# Fitting a nanobody to a mixed polar and nonpolar site on PncC

A surface that mixes charged and nonpolar groups poses a chemical problem: a binder must cover the hydrocarbon without stripping water from polar groups that it cannot partner. The site considered here, on the nicotinamide-nucleotide amidohydrolase PncC from Alphaproteobacteria, presented such a mixture across its helices and strands.

Target sequence: MLPDTFLARMPDALMRLRTAGRRIVTAESCTGGLLAASLTHAAGSSDVVAGGFVTYSNSMKHHTLGVSLNLLERHGAVSREVAAAMAQGALAHAPDANMAVSITGIAGPGGAVPDKPVGLVWFGTACGGQVDTVSHVFAGTRTEIRAQAVRIALSLLLDHADRLNAG

Starting nanobody sequence: AVQLQASGGGFVQPGGSLRLSCAASGFSVEFSTMGWFRQAPGKEREFVSSILALTDITNYADSVKGRFTISRDNSKNTVYLQMNSLRAEDTATYYCAKARELSSGIRAVYWGQGTQVTVSS

Predicted structure:
Amino acid sequence: MLPDTFLARMPDALMRLRTAGRRIVTAESCTGGLLAASLTHAAGSSDVVAGGFVTYSNSMKHHTLGVSLNLLERHGAVSREVAAAMAQGALAHAPDANMAVSITGIAGPGGAVPDKPVGLVWFGTACGGQVDTVSHVFAGTRTEIRAQAVRIALSLLLDHADRLNAG
Amino acid sequence: AVQLQASGGGFVQPGGSLRLSCAASGFSVEFSTMGWFRQAPGKEREFVSSILALTDITNYADSVKGRFTISRDNSKNTVYLQMNSLRAEDTATYYCAKARELSSGIRAVYWGQGTQVTVSS
């Protein structure tokens, strides 16, 4: 669960997204719905949050979000390519949303593979025809890694919210 | 309108300290990723430090780690750069920016006006 001090800032964060004209859809894996829960914490969030997908297995990523089996095989679920595809897929399947954010990562304590340590989380954003990705390697327990991932996803939503405000 | 006003530069001896301020208007520093960049004469503008939107997660260029600290005061809508143990190579015009986090690093979206920092004996 995210700290009360962080959750207390959610009404103002949602207002910023609303002012930017954003209607958000989420695609979560390792965070299991924590991002969507954080976004819907404040009353009135229905004006900003369209919904979310929790695609915990590769089969769910493929069947629900349209992430290709080739990407999953070649790059693994925790990858730049799959994070991008998850965000794009979420947006494509949410007709009343105009922005998506995705989270796929290794929350631990196990699950590391060569070149992918515990704490590696990839994020995607899809907005206005643009797709961006970023990764972080978080320290801490499974609970702490998941919470940090939610914080970064919210930061990315805020960073990219005004992407189409050029005129 | 987005406006960023950097201040606090000046002349300082090696080993000295300065605090730069960046007052923002037209947007919230709390809900924006903010960065400090610098440009020495004849060089390209380079990343110095960042603080991510809504979080207190900070990043620093290797050349300034342990000497510089980025912070923000949401009540004043202002970002700071505390610069300690200053060296001659820190001489530059310092810019604050509203930015985005990308896999290639922190990319400025909107630049403020710069403030000159000169470190010399």

All structures and binding effects described here were predicted by computation, and none was measured. Numbering is sequential along each chain and follows no antibody scheme. Substitutions were always in the binder, within its CDR loops, and the contact partners named for binder residues belong to the target. Each variant was built from and compared with the current lead, initially the starting design.

## 1. Ala99 to Arg and Ser103 to Tyr

In CDR3, Ala99 grazed target Asp159, and Ser103 shared a backbone hydrogen bond with Thr133. With the current lead as the baseline, the substitutions sharply lowered predicted affinity.

No reliable binding pose emerged. The larger side chains may have been hard to accommodate, but neither could be singled out.

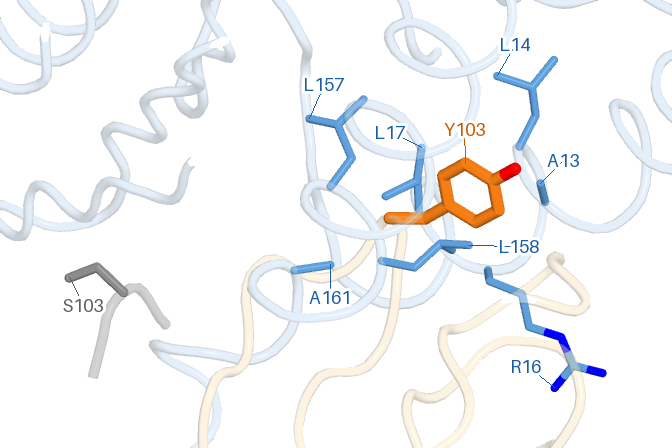
Ser103 to Tyr is overlaid on the earlier pose, with the old side chain gray, the new one orange, and target residues including Arg16, Leu17 and Leu158 blue. Here and below, any dashes link polar atoms that lie close in one sampled model; the description keeps to bonds found in a majority of the models.

## 2. Phe31 to Leu and Thr33 to Val

In CDR1, Phe31 lay against target Asp12, Ala13, Arg16 and Leu158, while Thr33 hydrogen-bonded to Asp159. The pair strengthened predicted binding, and this variant became the current lead.

Leu31 kept contact with Asp12 and Leu158, and Val33 rested on Asp159 without hydrogen bonding. Leucine may have fitted its partly charged surroundings better than a rigid ring, although this variant alone could not assign the credit.

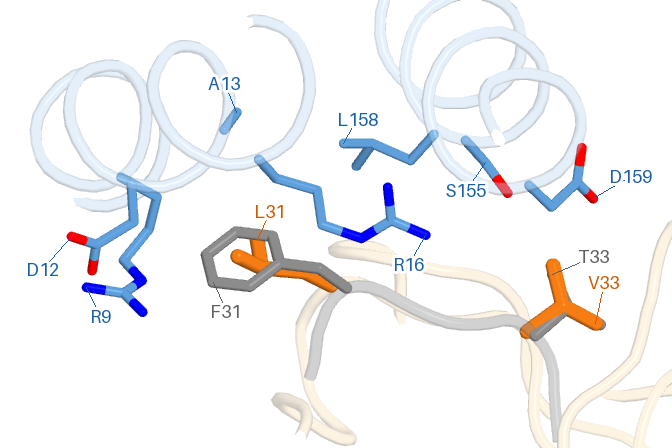
Phe31 to Leu and Thr33 to Val are shown with target Asp12, Arg16, Leu158 and Asp159.

## 3. Leu31 to Phe and Leu52 to Asp

Leu31 contacted target Asp12 and Leu158, and Leu52 in CDR2 brushed His136, Ile152 and Ser155. The prediction was that these substitutions greatly weakened binding.

The variant could not be placed with confidence. A carboxylate beside nonpolar target Ile152 could be costly to dehydrate, and the restored ring may also have contributed.

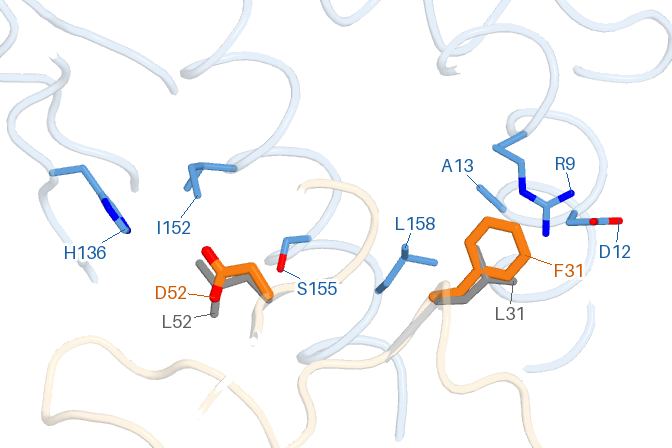
Leu31 to Phe and Leu52 to Asp are overlaid on the earlier pose near target Asp12, His136, Ile152 and Leu158.

## 4. Glu101 to His and Arg107 to Phe

Glu101 in CDR3 lay against target Val134 and Leu156, hydrogen-bonded to His136, and bonded through its backbone to Asp159 and His160. Arg107 only skimmed Leu164. After the substitutions, the nanobody was expected to bind far more loosely.

No dependable complex was obtained. Losing the well-connected glutamate was a plausible cause, though it was not tested alone.

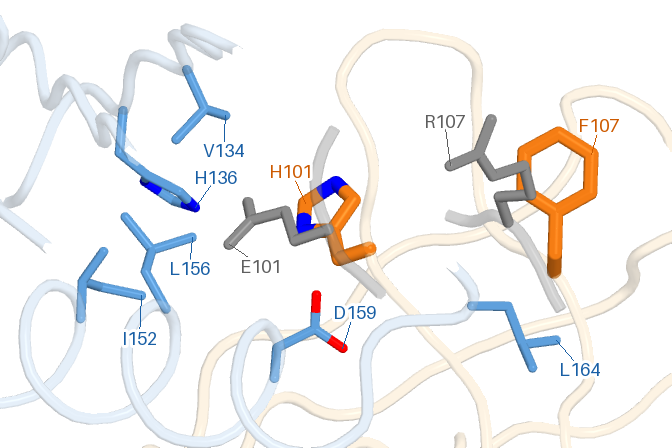
Glu101 to His and Arg107 to Phe are shown with target Val134, His136, Leu156 and Leu164.

## 5. Leu54 to Ala

Leu54 in CDR2 nestled against target Arg9, Leu154 and Leu158, with a backbone hydrogen bond to Arg151. Relative to the current lead, this substitution greatly lowered predicted affinity.

The bound arrangement became uncertain. Alanine's methyl group probably could not cover the target's leucines, which suggested that this position needed hydrophobic bulk.

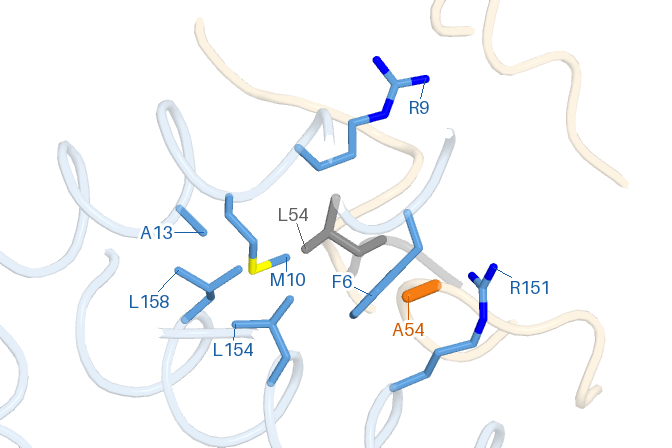
Leu54 to Ala is shown with target Arg9, Arg151, Leu154 and Leu158.

## 6. Leu52 to Phe and Lys98 to Gly

Leu52 lightly touched target His136, Ile152 and Ser155, while Lys98 in CDR3 formed a salt bridge with Asp162 and lay near the like charge of Arg16. The pair severely weakened computed binding.

No credible pose was found. Glycine cannot form the salt bridge and may have loosened the loop, but crowding by phenylalanine was also possible.

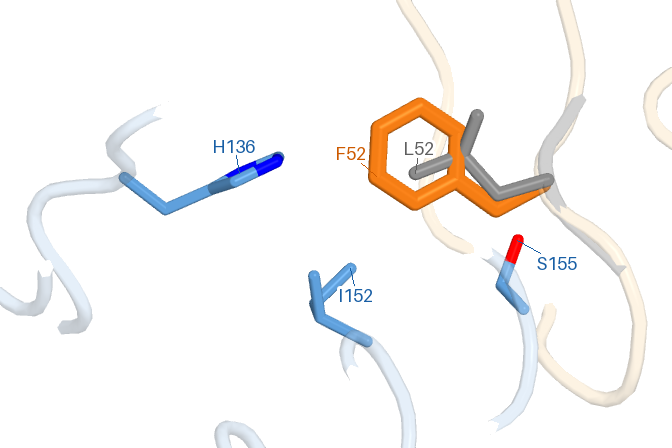
Leu52 to Phe is overlaid on the earlier pose beside target His136, Ile152 and Ser155.

## 7. Val33 to Thr and Leu102 to Thr

Val33 rested on target Asp159, and Leu102 in CDR3 on Asp132. The substitutions were predicted to strengthen binding, and both passed into the current lead.

Thr33 regained a hydrogen bond to Asp159. Thr102 made only glancing contacts, but binder Ser103 gained hydrogen bonds to Asp132, and the Leu31 backbone gained one to Arg16. Hydroxyl groups probably suited these acidic surroundings better than hydrocarbon did, though the two effects were not separated.

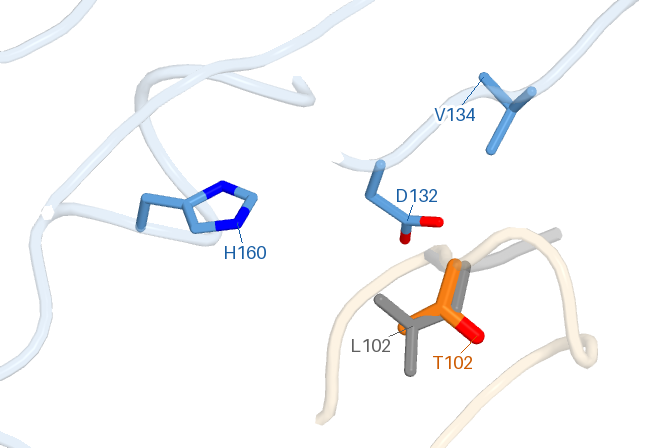
Leu102 to Thr is shown with target Asp132, Val134 and His160.

## 8. Leu52 to His and Ser103 to Tyr

Leu52 grazed target His136, Ile152 and Ser155, while Ser103 hydrogen-bonded to Asp132 and the Thr133 backbone. After the substitutions, the nanobody was expected to bind more loosely.

His52 settled against Ile152. Tyr103 reached Arg80 and Trp122 but gave up the bonds to Asp132, and binder Glu101 lost its backbone bond to Asp159. The new contacts apparently did not repay these losses.

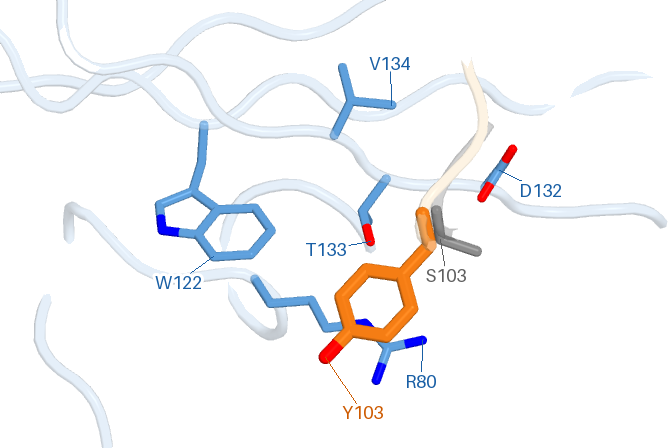
Ser103 to Tyr is shown with target Arg80, Trp122, Asp132 and Thr133.

## 9. Ser103 to Lys

Ser103 bonded to target Asp132 through both side chain and backbone, and to Thr133 through backbone alone. Against the current lead, lysine lowered predicted affinity.

Lys103 kept the backbone bonds and lay against Asp132 without forming a salt bridge. Like tyrosine, it lost the side-chain hydrogen bond, so a short hydroxyl probably matched the local geometry better.

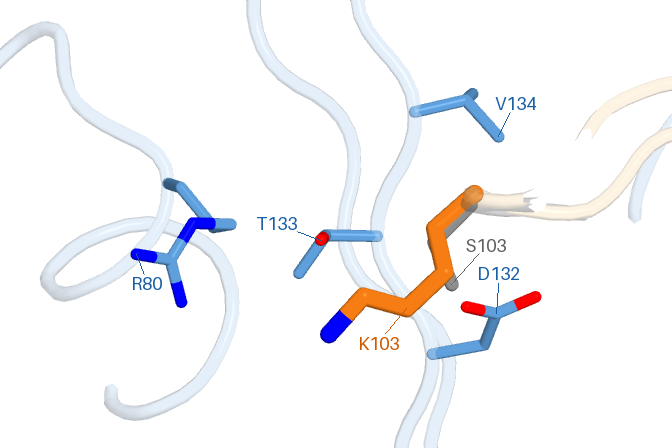
Ser103 to Lys is shown with target Arg80, Asp132 and Thr133.

## 10. Glu30 to Gln and Leu31 to Trp

Glu30 in CDR1 formed a salt bridge with target Arg9. Leu31 touched Asp12 and Leu158, and its backbone bonded to Arg16. The pair greatly weakened modelled binding.

No trustworthy pose resulted. Removing the charge, introducing a bulky indole, or both could have been responsible.

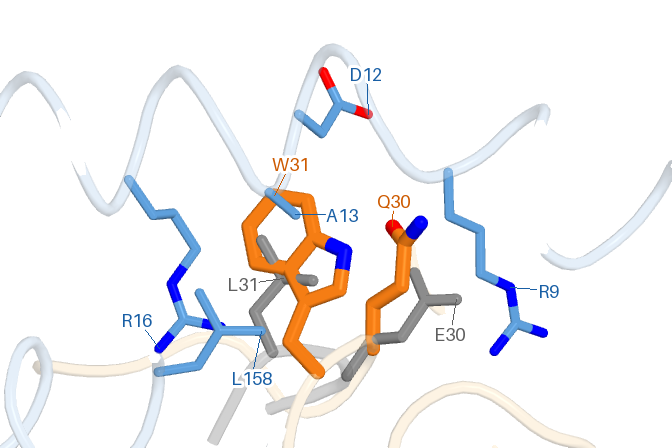
Glu30 to Gln and Leu31 to Trp are shown with target Arg9, Asp12, Arg16 and Leu158.

## 11. Ala99 to Gly and Arg100 to Val

Ala99 skimmed target Asp159, while Arg100 lay across Asp159 and His160 and hydrogen-bonded to the latter. The prediction was that binding stayed about the same, and the current lead was retained.

Gly99 still grazed Asp159, and Val100 touched both of arginine's partners, suggesting that the positive charge was dispensable. Binder Ser103 lost its bonds to Asp132 and Thr133, and the contacts did not explain why this carried no net cost.

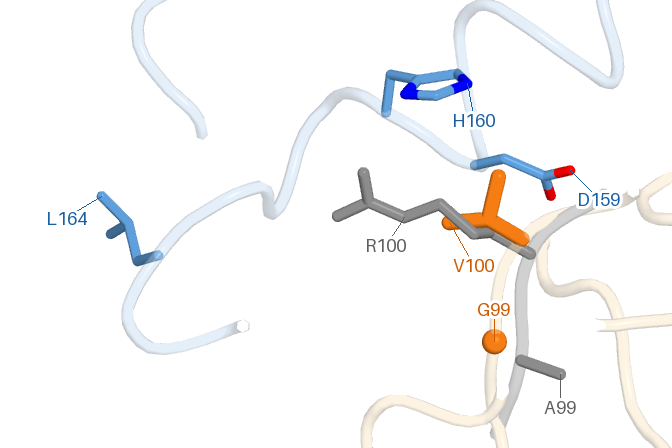
Ala99 to Gly and Arg100 to Val are shown with target Asp159, His160 and Leu164.

## 12. Ser28 to Asp

Ser28 in CDR1 had no persistent contact with the target. After the substitution, the nanobody was expected to bind more tightly, and this variant became the current lead.

Asp28 formed a salt bridge with Arg9, joining binder Glu30 at that arginine. The attraction apparently outweighed repulsion from nearby target Asp12 and the loss of some CDR2 contact with Phe6 and Leu158.

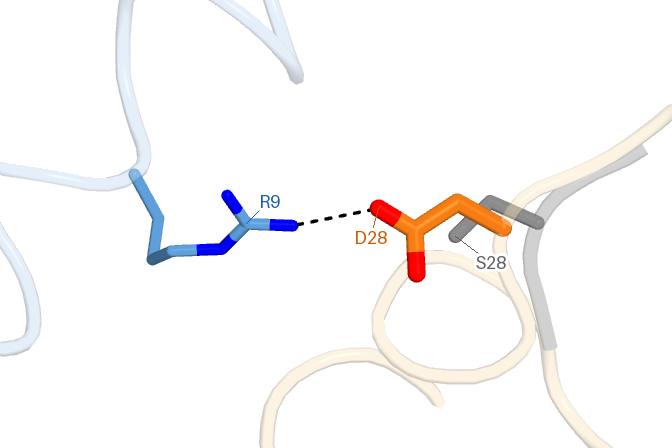
Ser28 to Asp is shown with target Arg9.

## 13. Glu101 to Ile and Thr102 to Val

Glu101 hydrogen-bonded to target His136, lay against Val134 and Leu156, and made backbone bonds to Asp159 and His160. Thr102 brushed Asp132, Thr133, Val134 and His160. Compared with the current lead, the pair sharply lowered predicted affinity.

Val102 remained peripheral, and Ile101 preserved the nonpolar contacts and backbone bonds but lost the bond to His136. As in variant 4, this pointed to the carboxylate, although the accompanying substitution prevented a firm assignment.

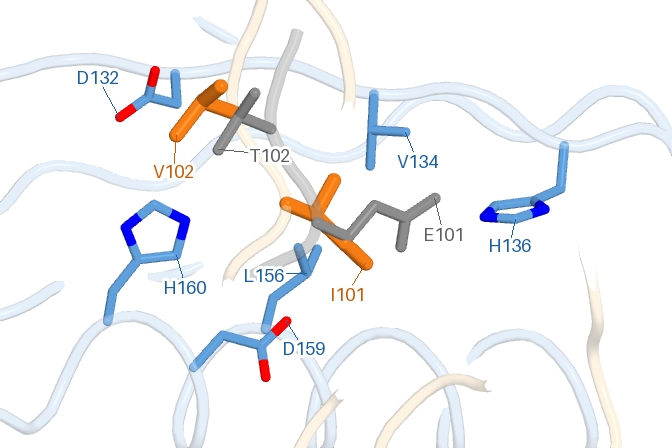
Glu101 to Ile and Thr102 to Val are shown with target Asp132, Val134, His136 and Leu156.

## 14. Ala53 to Thr and Thr102 to Tyr

Ala53 in CDR2 sat against target Ser155 and bonded to it through the backbone, while Thr102 lightly touched the strand around Thr133, as well as His160. The substitutions greatly weakened computed binding.

The complex could not be modelled reliably. Both side chains grew, and either may have displaced its loop.

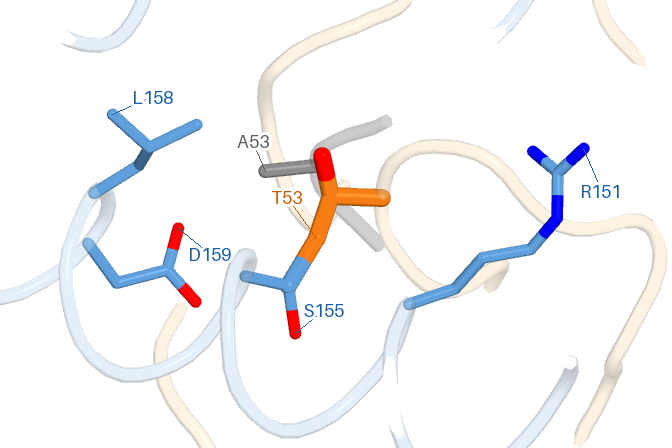
Ala53 to Thr is shown with target Arg151, Ser155, Leu158 and Asp159.

## 15. Leu31 to Phe

Leu31 contacted target Asp12 and Leu158, with a backbone bond to Arg16. This substitution alone was predicted to weaken binding greatly.

Phe31 spread across Arg9, Asp12, Ala13, Arg16 and Leu158, while the salt bridge from binder Asp28 switched from Arg9 to Arg16. The ring may have disturbed the neighbouring charge pairs despite touching more surface. A poor fit for aromatic rings here would also agree with variants 2, 3 and 10, which lacked Asp28.

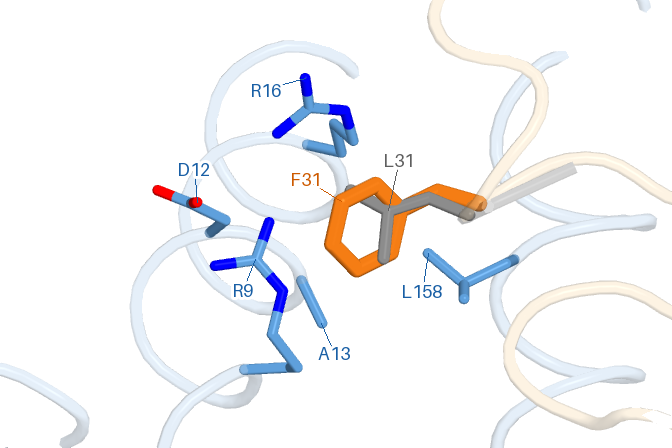
Leu31 to Phe is shown with target Arg9, Asp12, Ala13, Arg16 and Leu158.

## 16. Thr55 to Gln and Lys98 to Arg

Thr55 in CDR2 rested on target Arg151, and Lys98 paired with Asp162 near Arg16. After the substitutions, the nanobody was expected to bind much more loosely.

Gln55 added contact with Ile152, and Arg98 kept the salt bridge. However, binder Ala53 and Glu101 lost their backbone bonds to Ser155 and Asp159, respectively. One or both larger side chains may have shifted the loops on the helix.

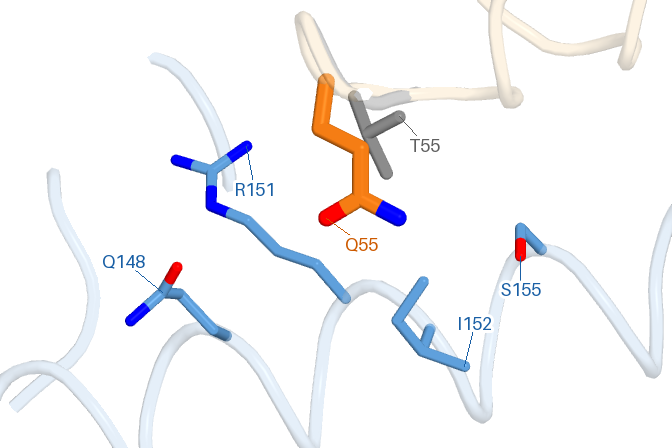
Thr55 to Gln is shown with target Gln148, Arg151, Ile152 and Ser155.

## 17. Leu54 to Tyr and Arg100 to Ile

Leu54 lay against target Arg9, Leu154 and Leu158, and Arg100 against Asp159 and His160. The pair kept predicted affinity near that of the current lead, which was retained.

Tyr54 kept leucine's partners, reached Ala13, and hydrogen-bonded to the backbones of Phe6 and Met10. Ile100 touched Asp159 and Arg163. Losses elsewhere, including the backbone bond from binder Glu101 to His160, may have offset any gain.

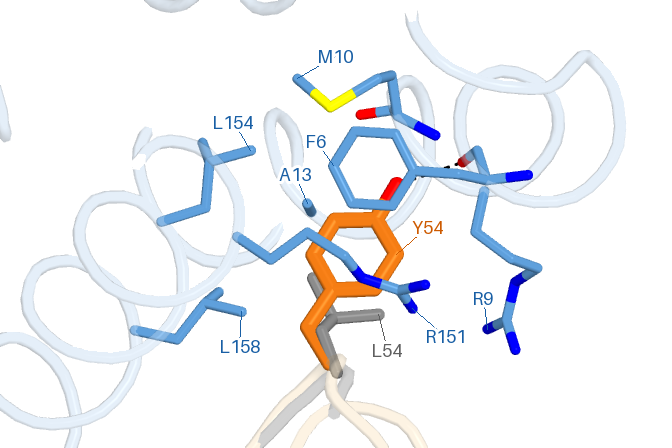
Leu54 to Tyr is shown with target Phe6, Arg9, Met10, Leu154 and Leu158.

## The resulting design and the needs of the site

Variant 12 was the best overall, with predicted binding far stronger than that of the start. It carried Ser28 to Asp, Phe31 to Leu and Leu102 to Thr, position 33 having returned to threonine.

Final nanobody sequence: AVQLQASGGGFVQPGGSLRLSCAASGFDVELSTMGWFRQAPGKEREFVSSILALTDITNYADSVKGRFTISRDNSKNTVYLQMNSLRAEDTATYYCAKARETSSGIRAVYWGQGTQVTVSS

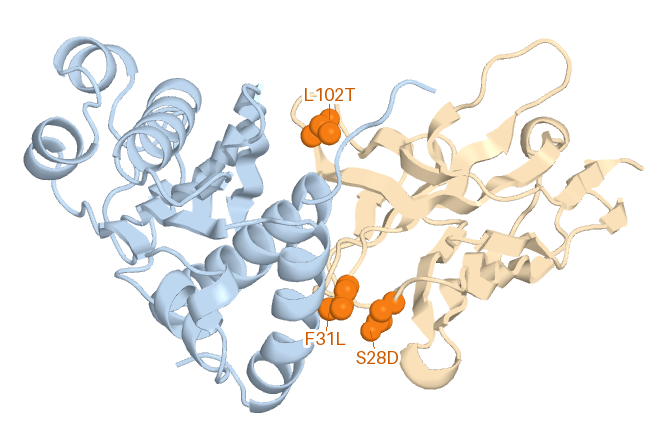
The final complex shows the target in pale blue and the binder in pale orange, with side chains that differ from the start as orange spheres.

In CDR1, the predictions favored acidic residues at 28 and 30 facing target Arg9, leucine at 31, and a threonine at 33 bonded to Asp159. In CDR2, they favored a substantial hydrophobic side chain at 54 over target Leu154 and Leu158, flanked by compact residues at 53 and 55. In CDR3, the preferred arrangement paired Lys98 with target Asp162 and Glu101 with target His136, and placed small hydroxyl-bearing residues at 102 and 103 near target Asp132. Position 100 appeared tolerant of branched nonpolar residues.

The evidence was clearest at binder positions 28, 31, 54 and 103, which were changed singly, while the other preferences were inferred from pairs. The predictions argued against aromatic rings at 31, truncation at 54, long side chains at 103 and, less directly, replacing Leu52 or Glu101. On the whole, they favored well-placed charges and hydrogen bonds around a covered nonpolar patch over added bulk.